Side-chain replacements in an antibody Fv directed at a PadR family regulator

A helical valine, met by both a tryptophan and a phenylalanine of the starting antibody, marks the site studied here. The target is a DNA-binding PadR family transcriptional regulator from Streptosporangiales. Every structure and binding outcome below is computed, not measured.

Target sequence: MTDQMLSVLSVLLVCAGSEKGRYGQAIAAATALRTGTVYPILIRFERAGWVTSRWEERDDPSESRDSGALRKYYKLTPEGRERARDALTRREEELAKAVSSLRLVLPPGSVLGQ

Starting Fv: VH: QVQLVQSGAEVKKPGSSVKVSCKASGGSIYNSVISWVRQAPGQGLEWMGWIIIILDSENYAQKFQGRVIITADESSNTAYMELNSLKSEDTAVYYCAKQEIPFKFHPRNPDPDNFDIWGQGTMVTVSS VL: DIVLTQTPLSLPVSLGDQASISCRSSQSSRDLGLFYNLHWYLQKPGQSPKLLIYKASFRASGVPDRFSGSGSGTDFTLKISRVEAEDLGVYFCSQKDYQGKATFGAGTKLELK

The predicted pose of the binder on its target:
């Protein structure tokens, strides 16, 4: 799982208490990823059963909103929430081990390139 | 440098409400976590909740659910915490803190900058 | 909810001593990814808390290298190799869950003698 995929999962996990979910552009803004990166990730997660989506509903179906296309909202499924937690835990442990190993190998005050 | 300046001390009666402001300068609150933390006299730190404005999302500690409302006004770069139905045990210093959103994509760098910027605190005294 | 237990609650020292403060989490970092979200703060008298160590082991900007953090599983430690006068105050550990809800330890007062 890529770091970009983990960023998207992190947003969805933080917002898991919301029934509304979040649309792709908000996820892109919060992760600092482009929408062209975010949407393929969301599609992959939906196909895996980790994410569900729903279309925004308008108050008057005879008249669309004056200035916008309908938004597609995404939220984690129960399985997706567990998978997101597991993936983030594994990644954080890998990063912590990598940093700890580097600090054990280099004595204090050492200059790289020695 | 980002600074957070909070509104001044307040004295309140039980049953009333207080709204503390937290104005940021030197950086936007839009893409940050704004947390609220209180400290009763001689006691430790107690997290109350946060807001993430870019996500239109807030979360509250269970202890304060139903009594606390955290909001923000992006145009004035100011966050607010309102605590309702005040009791004497709500006497505390209330802090706001600006924190980085933890899920921004970073390149493979295990040590990205991670700043907590705290306001000066606002003393709220609840007494008859 | 996460419960953080700090020991000791009071740590009297002489200047130049090594100091060690423990923080134990009720939840394993391996199970919930909490290791990366364990932080240490110092609150000096009359001041706001200041971040010292983030993600268990990274020093915040401007923090001297006499401060170090470590930990595994549920057990985390803050060490000060040589205590200086400006190090006195109350040390808090803090941890956030995946939903961003935070918990603080009760604090450890580092004080002279």
């Amino acid at each position: 799982m890529t770091d970009q995929m983990l960023s998207v999962l992190s947003v969805l996990l933080v917002c898991a208490g919301s029934e509304k979910g979040r649309y792709g552009q908000a996820i892109a803004a919060a992760t600092a990823l482009r929408t062209g990166t975010v949407y393929p990730i969301l599609i992959r997660f939906e196909r895996a059963g980790w994410v569900t989506s729903r279309w925004e509903e308008r108050d008057d179906p005879s008249e669309s909103r004056d200035s916008g296309a309908l938004r597609k909202y995404y939220k984690l499924t129960p399985e997706g929430r567990e998978r997101a937690r597991d993936a983030l835990t594994r990644r954080e442990e890998e990063l912590a081990k990598a940093v700890s190993s580097l600090r054990l190998v280099l004595p204090p005050g050492s200059v790289l390139g020695q | 440098q980002v600074q957070l300046v909070q509104s001044g001390a307040e004295v309140k009666k039980p049953g009333s409400s207080v709204k503390v402001s937290c104005k940021a300068s030197g950086g936007s609150i839009y893409n940050s976590v704004i947390s609220w933390v209180r400290q009763a006299p001689g006691q430790g730190l107690e997290w109350m909740g946060w807001i993430i404005i870019i996500l239109d999302s807030e979360n509250y500690a269970q202890k304060f659910q139903g009594r606390v409302i955290i909001t923000a006004d992006e145009s004035s770069n100011t966050a607010y915490m309102e605590l309702n139905s005040l009791k004497s045990e709500d006497t505390a210093v209330y802090y706001c803190a600006k924190q980085e959103i933890p899920f921004k994509f970073h390149p493979r760098n295990p040590d990205p900058d991670n700043f907590d910027i705290w306001g000066q605190g606002t003393m709220v005294t609840v007494s008859s | 909810d996460i419960v953080l237990t700090q020991t000791p609650l009071s740590l009297p020292v002489s200047l130049g001593d090594q100091a060690s403060i423990s923080c134990r989490s009720s939840q394993s970092s391996r199970d919930l990814g909490l290791f990366y979200n364990l932080h240490w703060y110092l609150q000096k008298p009359g001041q706001s808390p200041k971040l010292l160590i983030y993600k268990a082991s990274f020093r915040a900007s401007g923090v001297p290298d006499r401060f170090s953090g470590s930990g595994s599983g549920t057990d985390f430690t803050l060490k000060i190799s040589r205590v200086e006068a400006e190090d006195l105050g109350v040390y808090f550990c803090s941890q956030k869950d995946y939903q961003g809800k935070a918990t603080f330890g009760a604090g450890t007062k580092l004080e002279l003698k």

Numbering is sequential along each chain. Antibody residues are labelled heavy or light, and all others belong to the target. The starting Fv is the first working design.

(1) The first candidate changes light Tyr36 to Ser and light Phe58 to Asn. It is predicted to bind about as tightly as the working design and is not adopted. Either residue at light 36, in CDR-L1, only grazes Glu92. The pose shifts, and CDR-L2 loses its packing on Val99 and a hydrogen bond to Arg103. A new hydrogen bond from light Tyr98 to Arg85 may compensate.

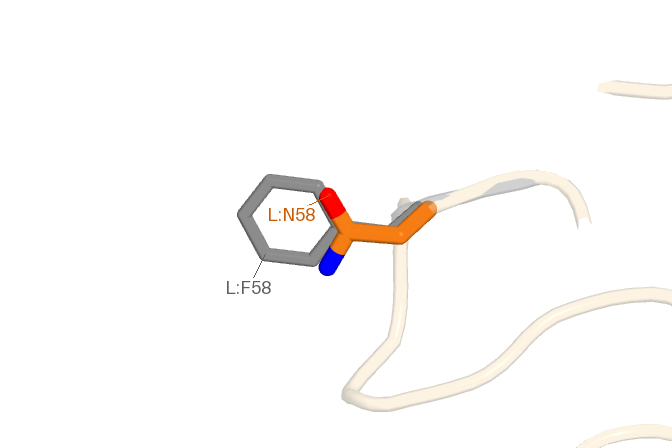
Light Phe58 to Asn, with the old side chain gray and the new one orange; target residues, blue in other close-ups, are too distant to appear. Here and below, any dashes link polar atoms that lie close in one sampled model; only those that persist from model to model count as bonds in the text.

(2) Heavy Ile54 to Lys with light Gln99 to Met probably makes a worse binder, according to the prediction, and is dropped. Heavy Ile54 in CDR-H2 rests against Ala29 and Ala30, while light Gln99 in CDR-L3 skims the surface around Val14. Lysine may suit the nonpolar alanine patch poorly, but the candidate cannot be placed reliably, so its contacts are unknown.

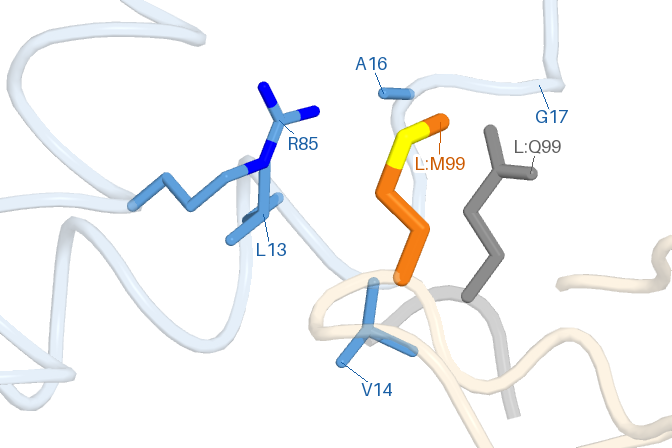
Light Gln99 to Met, with Leu13, Val14, Ala16 and Gly17.

(3) For heavy Phe105 to Ile and heavy Pro107 to Ala, both in CDR-H3, the computed effect on complex formation is a large gain. The phenylalanine only brushes Asp3 and Ser7, whereas the isoleucine packs against both and Leu6, and its backbone hydrogen-bonds to Ser7. Heavy His106 also reaches Asp3 and Gln4, and heavy Leu55 reaches Ala26. Heavy 107 makes no stable contact in either form. A smaller side chain, release from proline's backbone constraint, or both may let the loop settle on this helix. This becomes the working design.

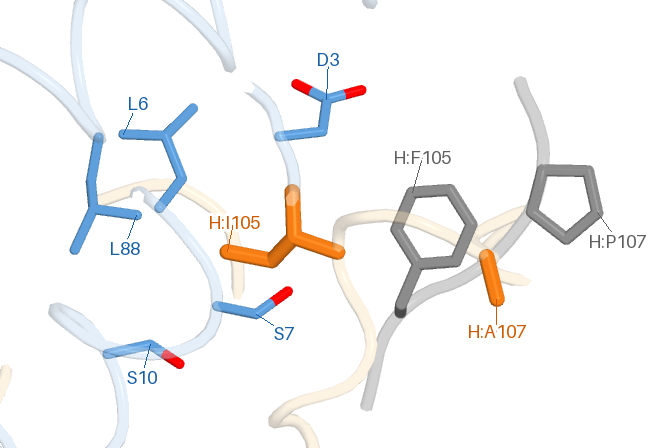
Heavy Phe105 to Ile and heavy Pro107 to Ala, with Asp3, Leu6 and Ser7.

(4) With light Leu34 to Ile and light Gly100 to Leu, the modelled grip tightens, and both are kept. Light 34 in CDR-L1 gives up packing on Glu92 and Leu95 for marginal contacts. In CDR-L3, light Leu100 lies against Val14, where glycine made no lasting contact. Covering more of that hydrophobic valine plausibly helps, although the replacements are not tested separately.

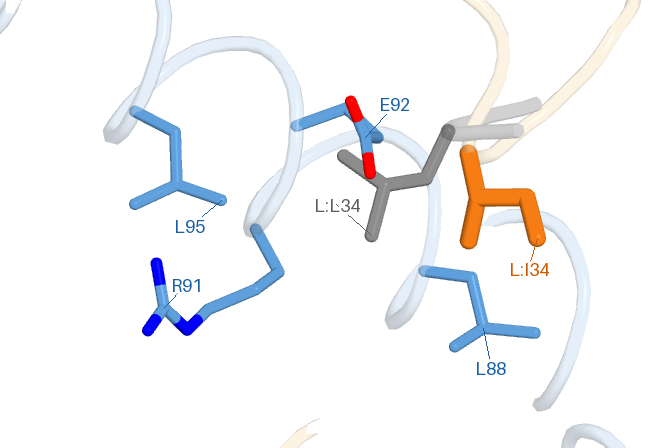
Light Leu34 to Ile, with Leu88, Arg91, Glu92 and Leu95.

(5) The candidate carrying light Ile34 to Phe and light Tyr98 to Glu is expected to bind less tightly and is set aside. The phenylalanine reaches Arg91 and Leu95. The glutamate, in CDR-L3, forms a salt bridge with Arg85 but lacks the tyrosine's hydrogen bonds to Thr89 and the Arg85 backbone. The pose moves, and heavy Ile105 loses its Leu6 packing and its bond to Ser7, which may outweigh the gains.

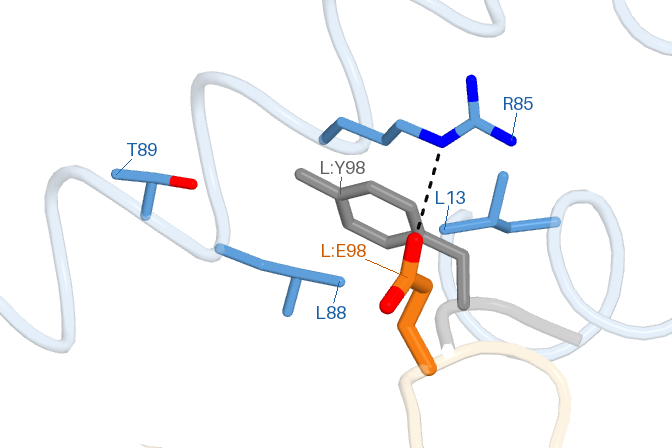
Light Tyr98 to Glu, with Leu13, Arg85, Leu88 and Thr89.

(6) Changing heavy Phe103 to Pro and light Gly33 to Leu is predicted to weaken binding, and neither is retained. Heavy Phe103 in CDR-H3 spans Ser10, Val11, Val14, Ala30 and Thr31, with a backbone hydrogen bond to Ser7. Proline, smaller and without an amide hydrogen, keeps only Val11 and Thr31. Light Leu33 forfeits the glycine's backbone bond to Thr89, so either replacement could be responsible.

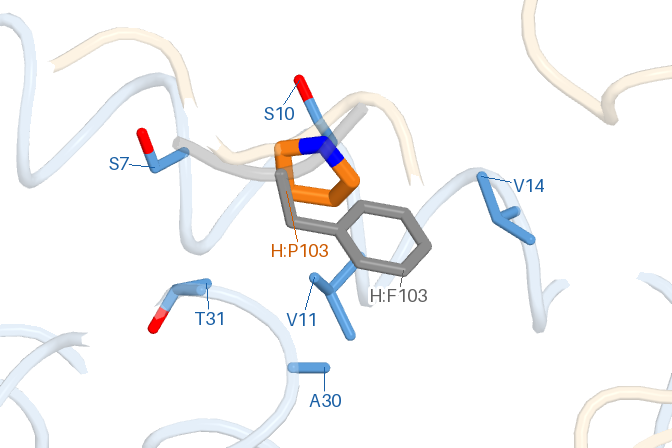
Heavy Phe103 to Pro, with Ser7, Ser10, Val11, Val14, Ala30 and Thr31.

(7) Heavy Lys104 to Arg with light Tyr98 to Glu is probably a better binder, as modelled, and becomes the working design. The lysine packs only against Ala32, while arginine adds Thr31 and hydrogen-bonds to the backbone of Ala29 and Ala30 at a helix end. Light Glu98 trades the tyrosine's hydrogen bonds for salt bridges to Arg81 and Arg85 and a main-chain bond with Val14. Heavy Asp56 gains bonds to Arg22 and Tyr23. Given candidate 5, the glutamate's value appears to depend on the accompanying replacement.

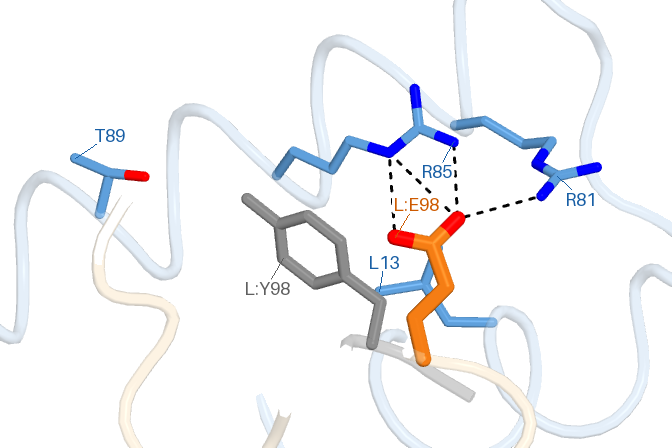
Light Tyr98 to Glu, with Leu13, Arg81, Arg85 and Thr89.

(8) Light Arg30 to Lys and light Glu98 to Asp make no clear difference to predicted complex formation, so the working design stands. The shorter aspartate preserves both salt bridges and the Val14 bond. Light Lys30 in CDR-L1 stays against Thr89 but loses the arginine's salt bridges to Glu82 and Asp86. These may matter little, or new contacts between light Tyr36 and Arg85 may offset them.

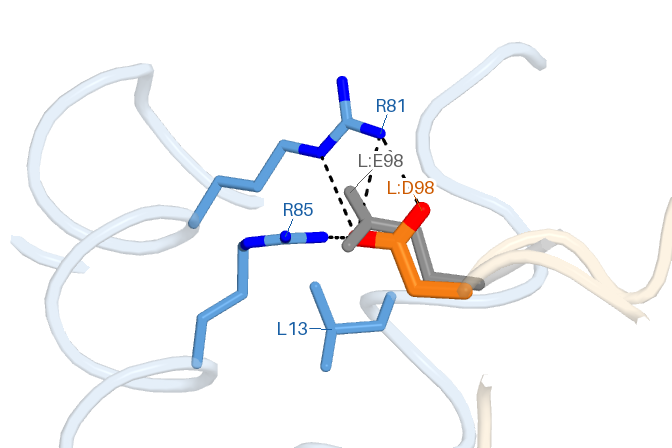
Light Glu98 to Asp, with Leu13, Arg81 and Arg85.

(9) With heavy Arg104 to Gln and light Phe58 to Trp, the computed grip neither tightens nor loosens, and the pair is not kept. Glutamine retains the packing on Thr31 and Ala32 without the bonds to Ala29 and Ala30, suggesting that those bonds are dispensable. Light Glu98 also loses its bridge to Arg81. Neither aromatic residue at light 58 engages the target consistently.

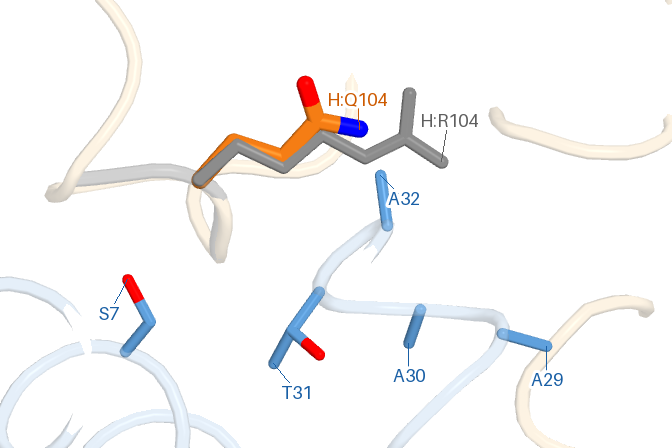
Heavy Arg104 to Gln, with Ala29, Ala30, Thr31 and Ala32.

(10) The candidate with heavy Phe103 to Asn and light Leu32 to Ile is expected to bind far less tightly and is rejected. The small, polar asparagine loses all of the ring's packing and merely grazes Ser7. Light Ile32 meets Arg85 and Leu88 as leucine does. The vacated hydrophobic patch is therefore the likelier cause, consistent with candidate 6.

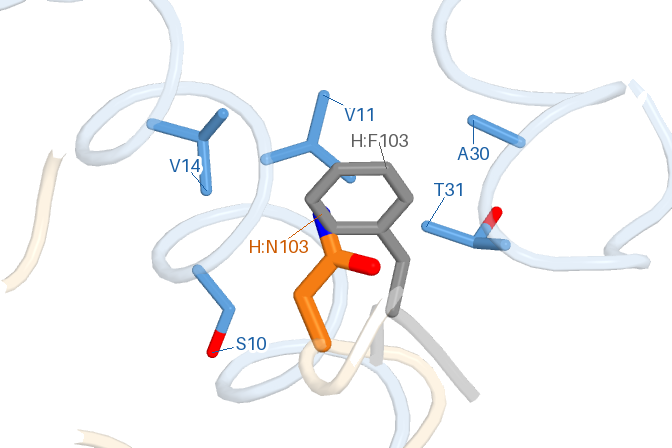
Heavy Phe103 to Asn, with Ser10, Val11, Val14, Ala30 and Thr31.

(11) Heavy Ile105 to Leu with light Leu32 to Phe is predicted to bind about as tightly as the working design, which is retained. Heavy Leu105 loses Asp3 but keeps Leu6, Ser7 and Arg91, so either aliphatic shape seems to fit. Light 32 moves from Arg85 and Leu88 to Leu95, Ala96 and Val99. This nonpolar packing may balance the salt bridges that light Arg30 loses.

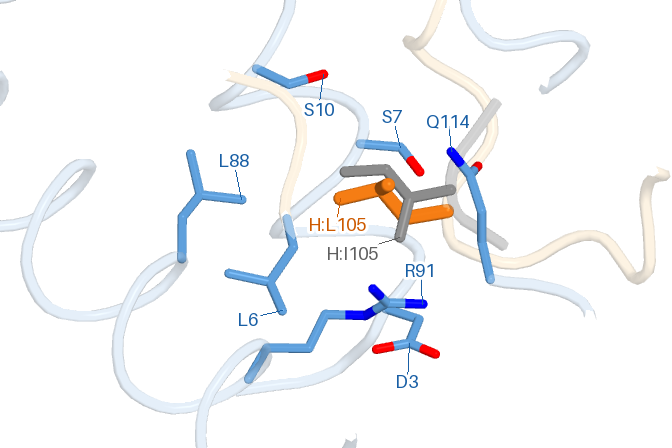
Heavy Ile105 to Leu, with Asp3, Leu6, Ser7 and Arg91.

(12) Heavy His106 to Thr with light Asp31 to Asn is probably neutral for predicted binding and is not carried forward. The histidine packs against Asp3, Gln4, Thr31 and Leu33 and hydrogen-bonds to Ser7 and Thr31. Threonine offers only a backbone bond to Arg91. Light Asn31 removes a negative charge near Glu92, which might compensate, but the contacts do not readily explain the tie.

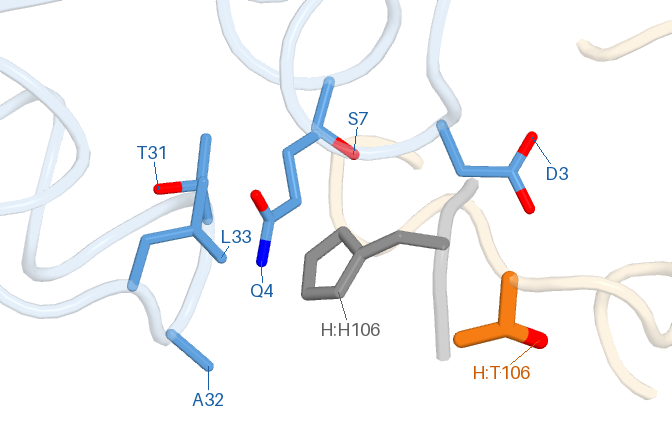
Heavy His106 to Thr, with Asp3, Gln4, Ser7, Thr31 and Leu33.

(13) For heavy Arg104 to Tyr and light Leu100 to Val, the computed effect on complex formation is a loss, and both are discarded. Tyrosine keeps only Thr31, and heavy Ile101 leaves Ala30, while light Val100 still meets Val14. Because glutamine is tolerated without arginine's hydrogen bonds, the ring's bulk, the lost Ala32 packing or the smaller valine is a more plausible cause.

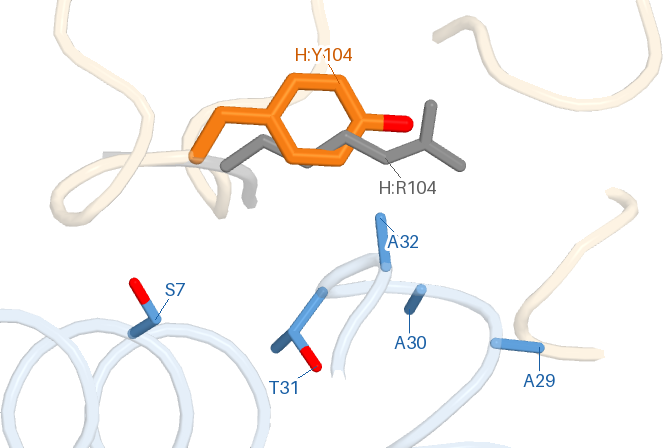
Heavy Arg104 to Tyr, with Ala29, Ala30, Thr31 and Ala32.

(14) With heavy Ser57 to Ala and light Phe35 to Arg, the modelled grip is about the same, and the working design stays. Heavy 57 in CDR-H2 is peripheral either way. Light Phe35 in CDR-L1 covers Ser10, Leu13, Val14 and Leu88, whereas arginine just brushes Glu93. New packing of light Tyr36 on Glu92 and Glu93, and of light Phe58 on Val99, may make up for this.

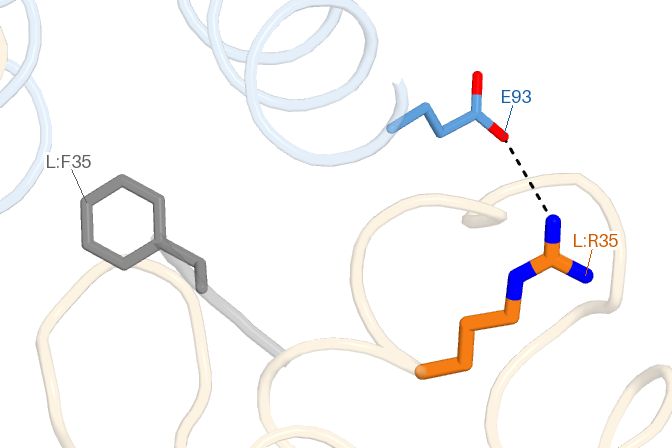
Light Phe35 to Arg, with Glu93.

(15) The candidate with heavy Ile101 to Val and light Ile34 to Val is expected to bind less tightly and is not adopted. One carbon shorter, heavy Val101 in CDR-H3 no longer holds Ala30. Light Val34 packs against Leu13 and Leu88, where isoleucine only skimmed Ser10, but the pose shifts and heavy Asp56 parts from Tyr23. The heavy-chain losses may dominate.

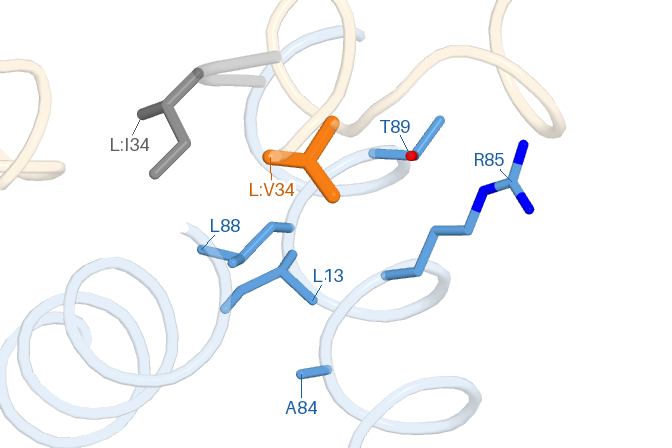
Light Ile34 to Val, with Leu13, Arg85, Leu88 and Thr89.

Candidate 7 is the best design overall, with a confidently modelled interface and far better predicted binding than the start. It carries heavy Lys104 to Arg, heavy Phe105 to Ile, heavy Pro107 to Ala, light Leu34 to Ile, light Tyr98 to Glu and light Gly100 to Leu.

Final Fv: VH: QVQLVQSGAEVKKPGSSVKVSCKASGGSIYNSVISWVRQAPGQGLEWMGWIIIILDSENYAQKFQGRVIITADESSNTAYMELNSLKSEDTAVYYCAKQEIPFRIHARNPDPDNFDIWGQGTMVTVSS VL: DIVLTQTPLSLPVSLGDQASISCRSSQSSRDLGIFYNLHWYLQKPGQSPKLLIYKASFRASGVPDRFSGSGSGTDFTLKISRVEAEDLGVYFCSQKDEQLKATFGAGTKLELK

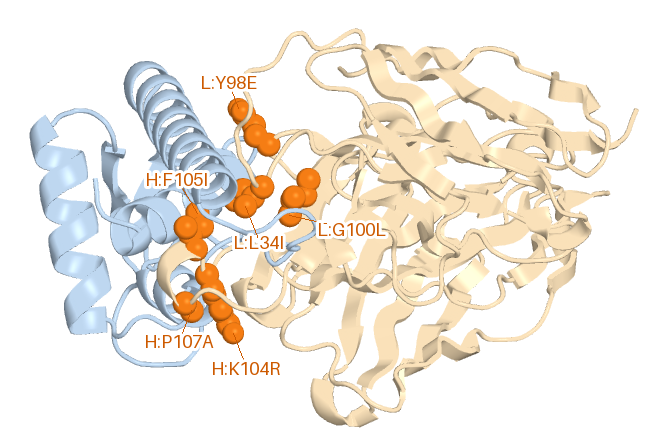
The final complex, with the target pale blue, the antibody pale orange and side chains that differ from the start as orange spheres.

The predictions favor hydrophobic cover over Val11, Val14 and Ala30, centred on an aromatic ring at heavy 103 and supported by heavy Trp50, heavy Ile54, heavy Leu55, heavy Ile101 and light Leu100. They also favor isoleucine or leucine at heavy 105 against Leu6 and Ser7, accompanied by alanine at heavy 107. Arginine or glutamine suits heavy 104 beside Thr31 and Ala32, and in the final setting either acidic residue at light 98 can pair with Arg81 and Arg85. Light 58 and several CDR-L1 positions appear more tolerant.

With the caution that all replacements come in pairs, the predictions argue most strongly against a small or polar residue at heavy 103. They also disfavor the candidates with lysine at heavy 54, tyrosine at heavy 104 or valine at heavy 101, and light-chain contacts won at the expense of the heavy chain's fit bring no predicted gain.